The target is a DUF4265 domain-containing protein from Micromonosporaceae, possibly a single domain of it.

Target sequence: MHYVHVEAVRWIDEDWPGWVEVHLNEADGTVVSLIDKVPVFDDADRLAPGVEFPVGLEFPCDVLEWARDQVGNRLAVIRLHFSVEDENGRTIFTVGASTLTSRP

The starting design is a 93-residue minibinder: DKAEEIGEVIIEMAKSTDKKENKELEDRLFELMEEEFPDKLEAATQIMKIIFKLLKGDISDKEFEKLLSILKELLDGADASILIEALKEVKKQ

Folding the sequences together gives this model.
Amino acid sequence: MHYVHVEAVRWIDEDWPGWVEVHLNEADGTVVSLIDKVPVFDDADRLAPGVEFPVGLEFPCDVLEWARDQVGNRLAVIRLHFSVEDENGRTIFTVGASTLTSRP
Amino acid sequence: DKAEEIGEVIIEMAKSTDKKENKELEDRLFELMEEEFPDKLEAATQIMKIIFKLLKGDISDKEFEKLLSILKELLDGADASILIEALKEVKKQ
């Protein structure tokens, strides 16, 4: 299972179940805004009331393709799990391979 | 009784490959959880976090047993059994 590093940056709504804005950094420097319910993002219990932002999170994704940029840096084209999407409905992003981890 | 519907929604989420259907089921699940546990929303949050780990296949046996223990504490035996059987079916997949 692959996970991409993302950062929760603010509360959108603190009423249950909680809504947060999460940032994903694309390889080209684009900062992607993802807004969804806290339990979708926070399986590790890092988002409690009063937490100081930003909060690092690891979010599950599928790697669709491995690639390299023009200078040889490793990239991955990923699809986010749980239908998490940006403001335009995108669920597929290009990230630096260094932002990914694998778990058994 | 909400326990049966909660179980059915979780099973459907585990089966579905349709993005829009899964998001609608997810939204419905949050509604049902709020209705079932209106005075215990902190526990509902814990339950939802563990359910998402179950759905992505990233749940340990210890975490699964924790989920079952929480449900047995919060629900009467019949309701707990209904939901536990649904969760075991999902884990088996």

The site on the target has a nonpolar middle, made of Trp16, Pro17, Pro39, Val40 and Phe82. Around it lie charged residues, including Asp36, Lys37, Asp42, Asp43, Asp45 and Glu85. The binder meets this surface mainly with helices 2 and 3.

All structures and outcomes here are computed, not measured, and real binding may differ. Each design adds swaps to the template, meaning the best design so far, and is compared with it.

## Design 1

K19E+E26K is a better predicted binder and becomes the template. On helix 2, Glu26 pairs with target Lys37 but sits near the like-charged Asp36. Lys26 instead forms a salt bridge with Asp36 and a hydrogen bond to the target's Phe82 backbone. It takes both over from binder Lys23, which turns to target Glu85, the partner that position 19 gives up. Better charge matching may explain the gain.

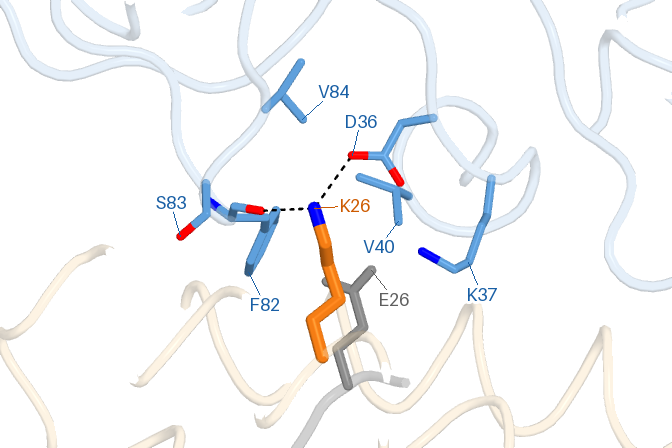
E26K near target Asp36, Lys37 and Phe82, with the old side chain gray, the new one orange and target residues blue. The close-ups each come from a single predicted structure, whose polar contacts are dashed; a bond that most other predictions lack is treated as absent in the text.

## Design 2

L55R gives a much poorer predicted binder. Leu55, on helix 3, rests against target Phe82, and with arginine there the complex cannot be placed reliably. A long, charged side chain probably does not suit this nonpolar contact.

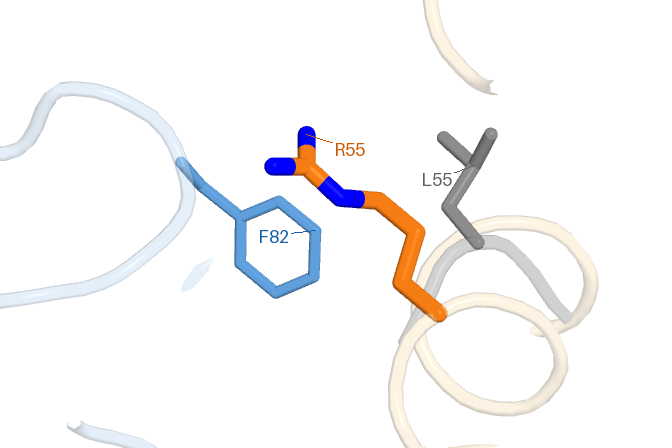
L55R beside target Phe82, overlaid on the template's pose.

## Design 3

With M33I+L41Q, predicted binding is about the same, so the template stays. Ile33 makes fuller contact with target Trp16 than methionine does. Gln41 still lies against that ring but lacks the backbone hydrogen bond that Leu41 makes to it, and binder Phe52 loses target Pro39. The gains and losses may cancel.

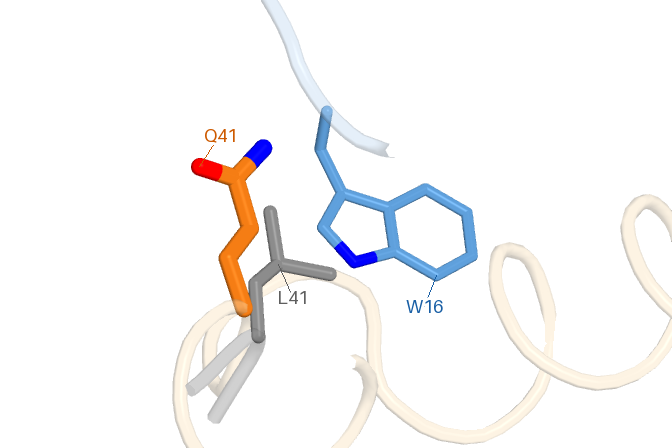
L41Q next to target Trp16.

## Design 4

M48W makes a far poorer predicted binder. Met48, on helix 3, only grazes target Pro39 in the template, yet tryptophan leaves no dependable binding arrangement. A light contact need not mean spare room, and the indole is probably too bulky.

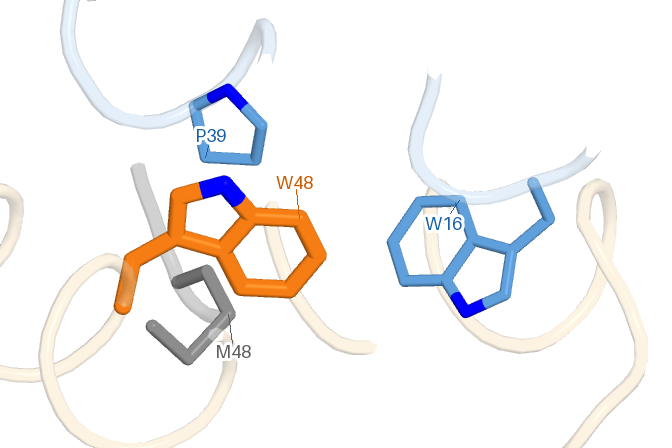
M48W with target Trp16 and Pro39.

## Design 5

N22I+K49Q is a better predicted binder, and both swaps carry forward. Asn22 hardly reaches target Ser83, whereas Ile22 settles against both Ser83 and Phe82, adding nonpolar cover for the ring. On helix 3, Gln49 trades lysine's salt bridges with target Asp42 and Asp45 for hydrogen bonds to the Asp42 backbone and to Asp45. This design alone cannot separate the two effects.

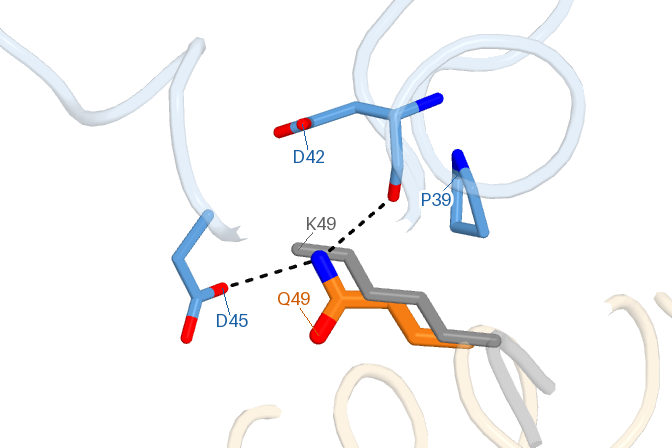
K49Q among target Pro39, Asp42 and Asp45.

## Design 6

E19K+Q49K is a comparable predicted binder and is not adopted. Lys49 recovers its salt bridges with target Asp42 and Asp45. Lys19 gives up glutamate's pairing with target Arg79 but reaches Thr91 and the Gly89 backbone. Both swaps restore starting residues at no evident cost, which suggests that binder Lys26 and Ile22 matter more to the earlier gains.

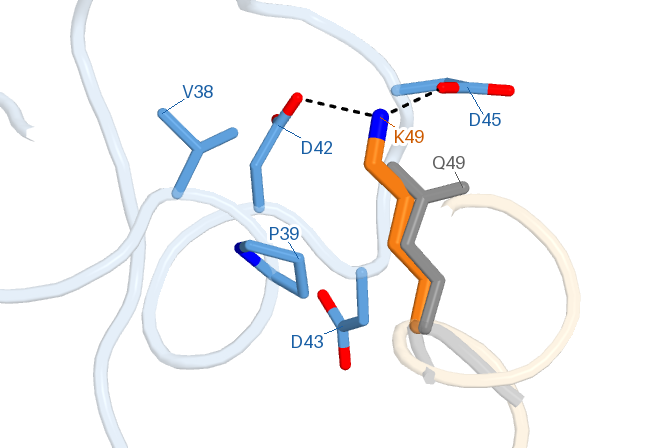
Q49K facing target Pro39, Asp42 and Asp45.

## Design 7

K56V yields a better predicted binder, which is the new template. Near the end of helix 3, Lys56 pairs with target Asp43 and stretches across Met1, Tyr3, Pro60 and Phe82. Val56 sits against target Pro60, His81 and Phe82, while binder Phe52 regains target Pro39. A compact hydrophobic group appears to be worth more here than the salt bridge.

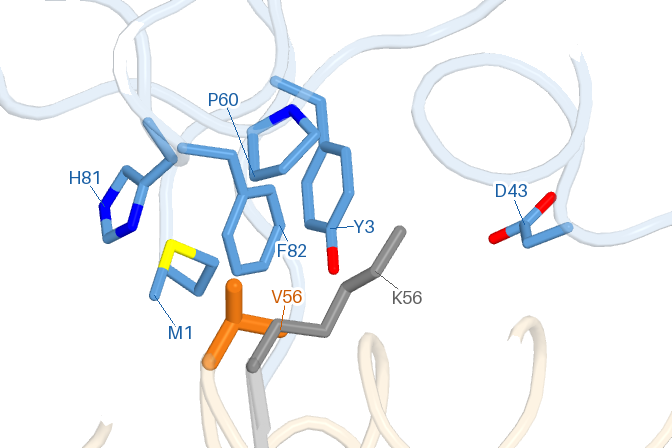
K56V with target Asp43, Pro60, His81 and Phe82.

## Design 8

A better predicted binder comes from T45S+Q46K+M48L, and all three helix 3 swaps join the template. Ser45 preserves threonine's hydrogen bond to target Trp16. Gln46 has no consistent partner, whereas Lys46 pairs with target Asp45. Leu48 exchanges methionine's faint touch on target Pro39 for packing against Trp16. Either new contact could help, and no swap is isolated.

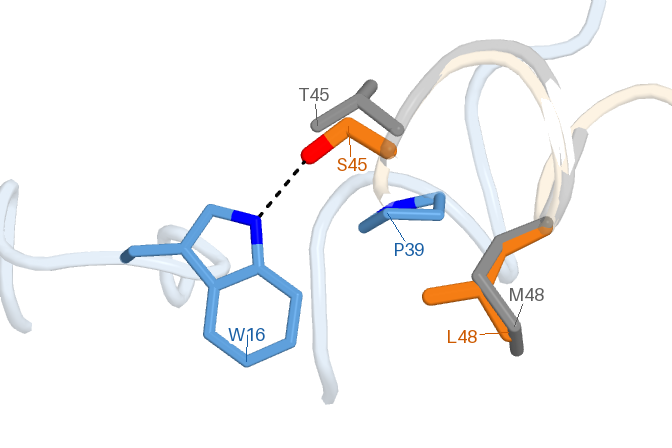
T45S+M48L beside target Trp16 and Pro39.

## Design 9

D27Y+F52W is a much poorer predicted binder. Tyr27 lies against target Lys37 but cannot reproduce aspartate's salt bridge. Trp52 keeps target Val40 and Phe82, but makes a hydrogen bond to the Pro39 backbone in place of phenylalanine's packing on that residue. The lost charge pair, the larger ring or both may be responsible.

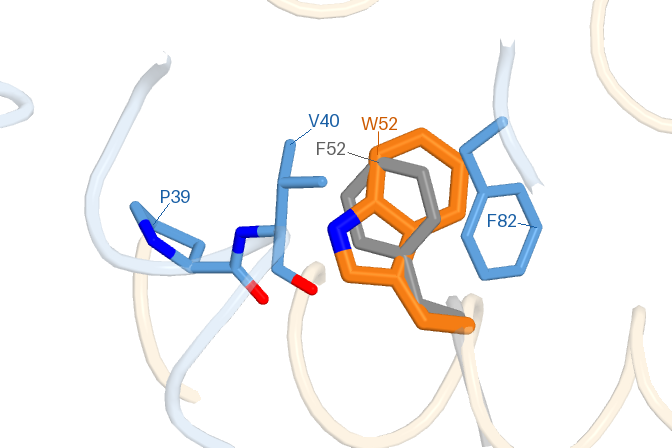
F52W against target Pro39, Val40 and Phe82.

## Design 10

F30W produces a far poorer predicted binder. Phe30, on helix 2, covers target Pro17, Lys37, Pro39 and Val40, and tryptophan keeps these while adding Trp16. However, binder Asp27 loses its salt bridge with target Lys37, and binder Leu48 comes off Trp16. The bigger ring seems to gain contact at its neighbors' expense.

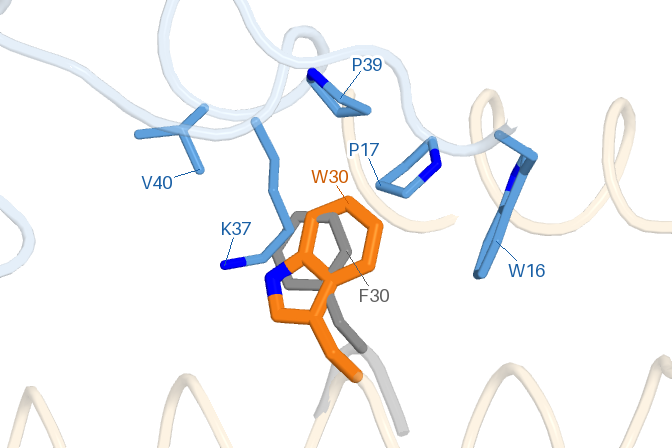
F30W amid target Trp16, Pro17, Lys37, Pro39 and Val40.

## Design 11

With I22L+A44L, the design is a much poorer predicted binder. Unlike isoleucine, Leu22 misses target Phe82 and only brushes Ser83. Leu44 presses on target Trp16, which alanine scarcely reaches. The cost could come from weaker packing at binder position 22 or from crowding at 44.

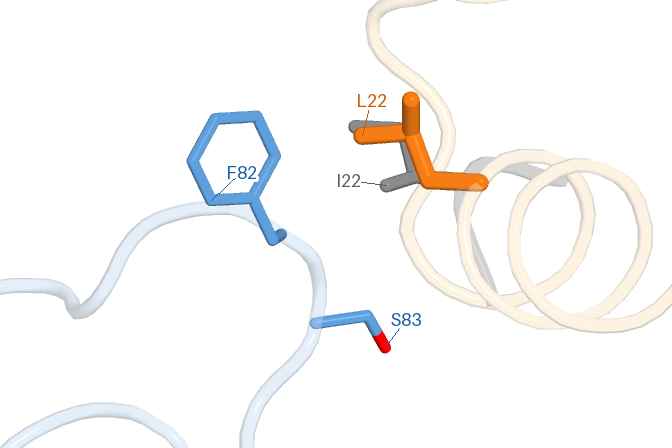
I22L near target Phe82 and Ser83.

## Design 12

F52Y is a far poorer predicted binder. Tyr52 holds on to target Val40 and Phe82 but loses Pro39, and binder Lys23 no longer lies against target Glu85. The only chemical addition is a hydroxyl, which this nonpolar patch probably can neither fit nor satisfy with a hydrogen bond.

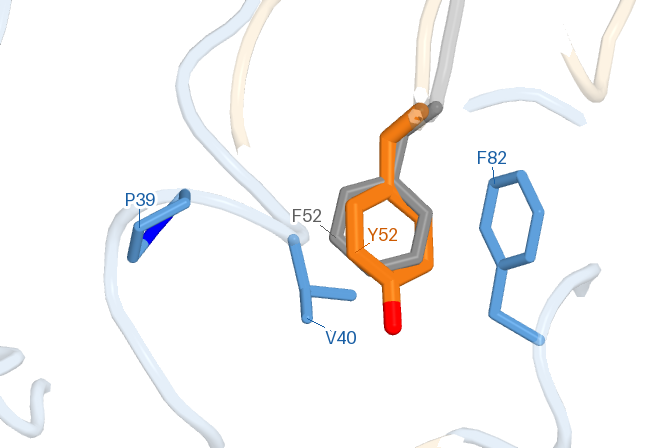
F52Y with target Pro39, Val40 and Phe82.

## Design 13

F52D results in a much poorer predicted binder. The ring that spans target Pro39, Val40 and Phe82 is gone, and the binder's placement becomes uncertain. Aspartate is likely too short to fill the space, and its charge would be costly to bury.

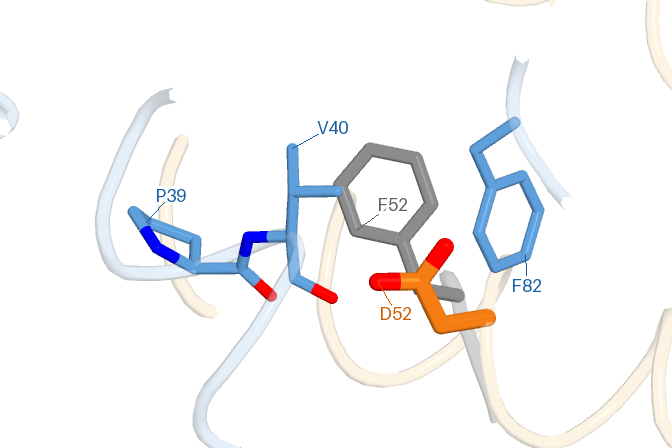
F52D superimposed on the template's pose, by target Pro39, Val40 and Phe82.

## Design 14

L41I+F52E gives a far poorer predicted binder. In the template, Leu41 engages target Trp16 and Phe52 occupies the nonpolar middle, but this design has no trustworthy complex to compare. A negative charge at position 52 is the likelier cause, given design 13, although L41I may contribute.

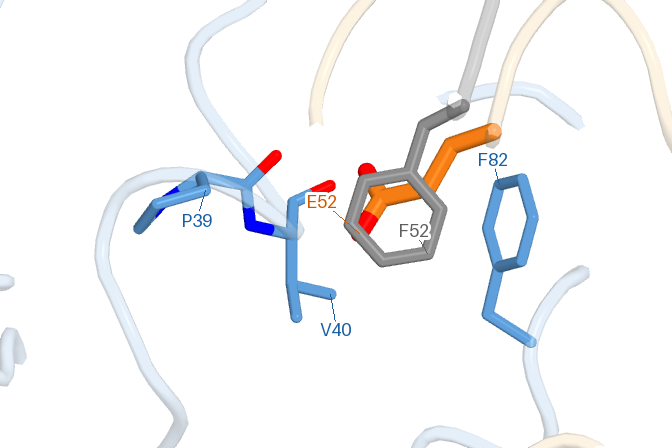
F52E near target Pro39, Val40 and Phe82.

## Design 15

K26W+D27Q+L41V is a much poorer predicted binder. The swaps remove the helix 2 charges that pair with target Asp36 and Lys37, and shorten a side chain that meets target Trp16. No clear binding geometry emerges, so lost charge pairing is plausible but cannot be separated from the changes in size.

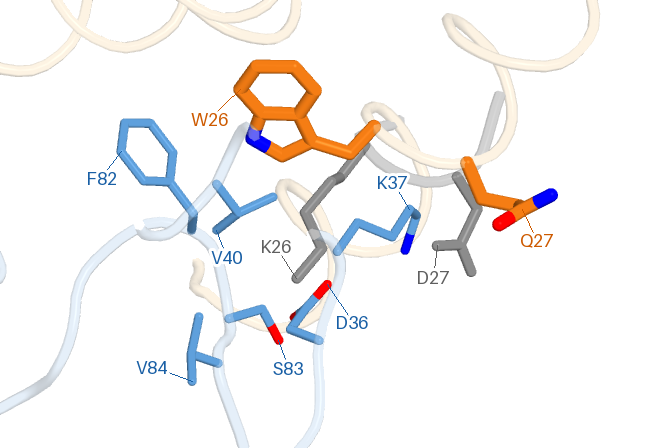
K26W+D27Q overlaid on the template's pose, with target Asp36, Lys37 and Phe82.

## Design 16

E19S leaves predicted binding essentially unchanged, and the template keeps glutamate. Ser19 drops the salt bridge with target Arg79 and the contact with Thr91. It retains the backbone hydrogen bond to target Ser83 and adds a side-chain bond to it. The Arg79 pairing therefore looks dispensable.

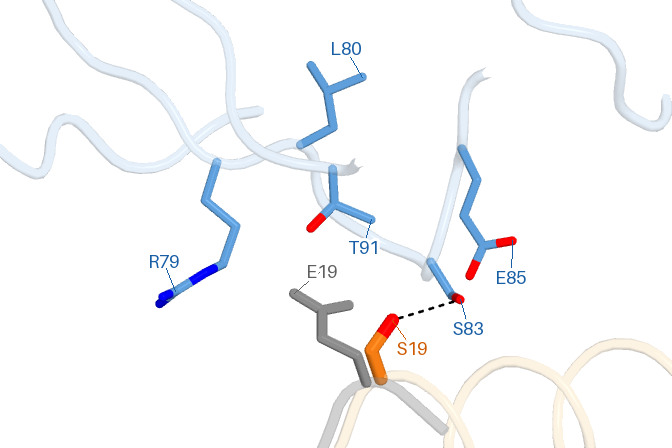
E19S among target Arg79, Ser83 and Thr91.

## Design 17

A far poorer predicted binder follows from E19H+F52Q. His19 loses target Arg79 but gains side-chain hydrogen bonds to Ser83 and Glu85. Gln52 still touches target Val40 and Phe82 and bonds to the Val40 backbone, yet loses Pro39. Since binder position 19 tolerates other residues, the missing phenyl ring is the more probable cause.

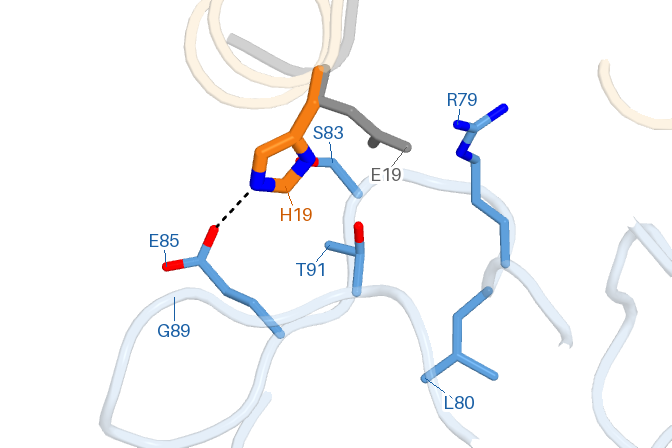
E19H with target Arg79, Ser83, Glu85 and Thr91.

## Design 18

M13F is neither a better nor a poorer predicted binder and is not kept. From helix 1, Phe13 leans on target Phe82, which methionine only skims. Meanwhile binder Glu19 and Lys23 lose packing against target Thr91 and Glu85, respectively, perhaps offsetting the new contact.

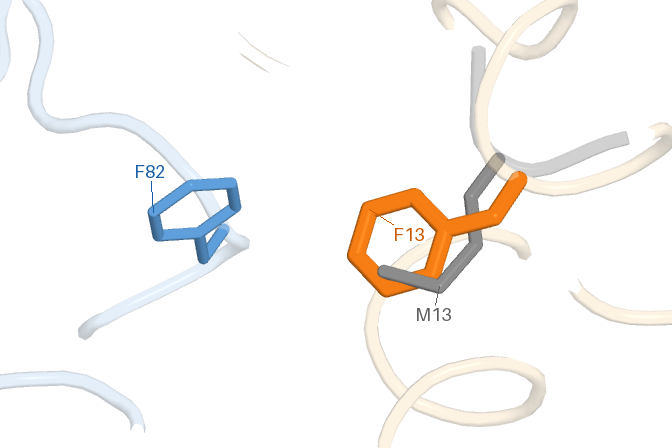
M13F beside target Phe82.

## The final design

Design 8 is the best overall and a far better predicted binder than the start. It carries K19E+N22I+E26K+T45S+Q46K+M48L+K49Q+K56V.

Final sequence: DKAEEIGEVIIEMAKSTDEKEIKELKDRLFELMEEEFPDKLEAASKILQIIFKLLVGDISDKEFEKLLSILKELLDGADASILIEALKEVKKQ

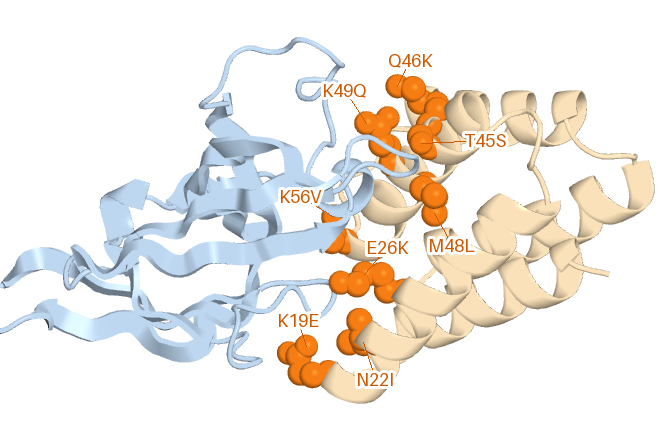
The whole final complex, with the target pale blue, the binder pale orange and side chains that differ from the start as orange spheres.

## What this target wants

The predictions favor a closely fitted nonpolar center. Binder Phe30 and Phe52 cover target Pro39 and Val40, while binder Ile22, Phe52, Leu55 and Val56 gather around target Phe82. Target Trp16 is held by binder Leu41 and Leu48, with a hydrogen bond from a small hydroxyl side chain at position 45.

At the rim, they favor complementary charges: binder Lys23, Lys26, Asp27 and Lys46 face target Glu85, Asp36, Lys37 and Asp45, respectively. Binder position 19 appears to accept glutamate, lysine or serine, and position 49 glutamine or lysine. At position 56, valine is preferred over a salt-bridging lysine.

The predictions disfavor tryptophan at binder positions 30 and 48, arginine at 55, and the tested combinations that remove Ile22, Lys26 or Asp27. Most consistently, they favor keeping phenylalanine at 52, since every design with a larger, more polar or charged residue there is a much poorer predicted binder.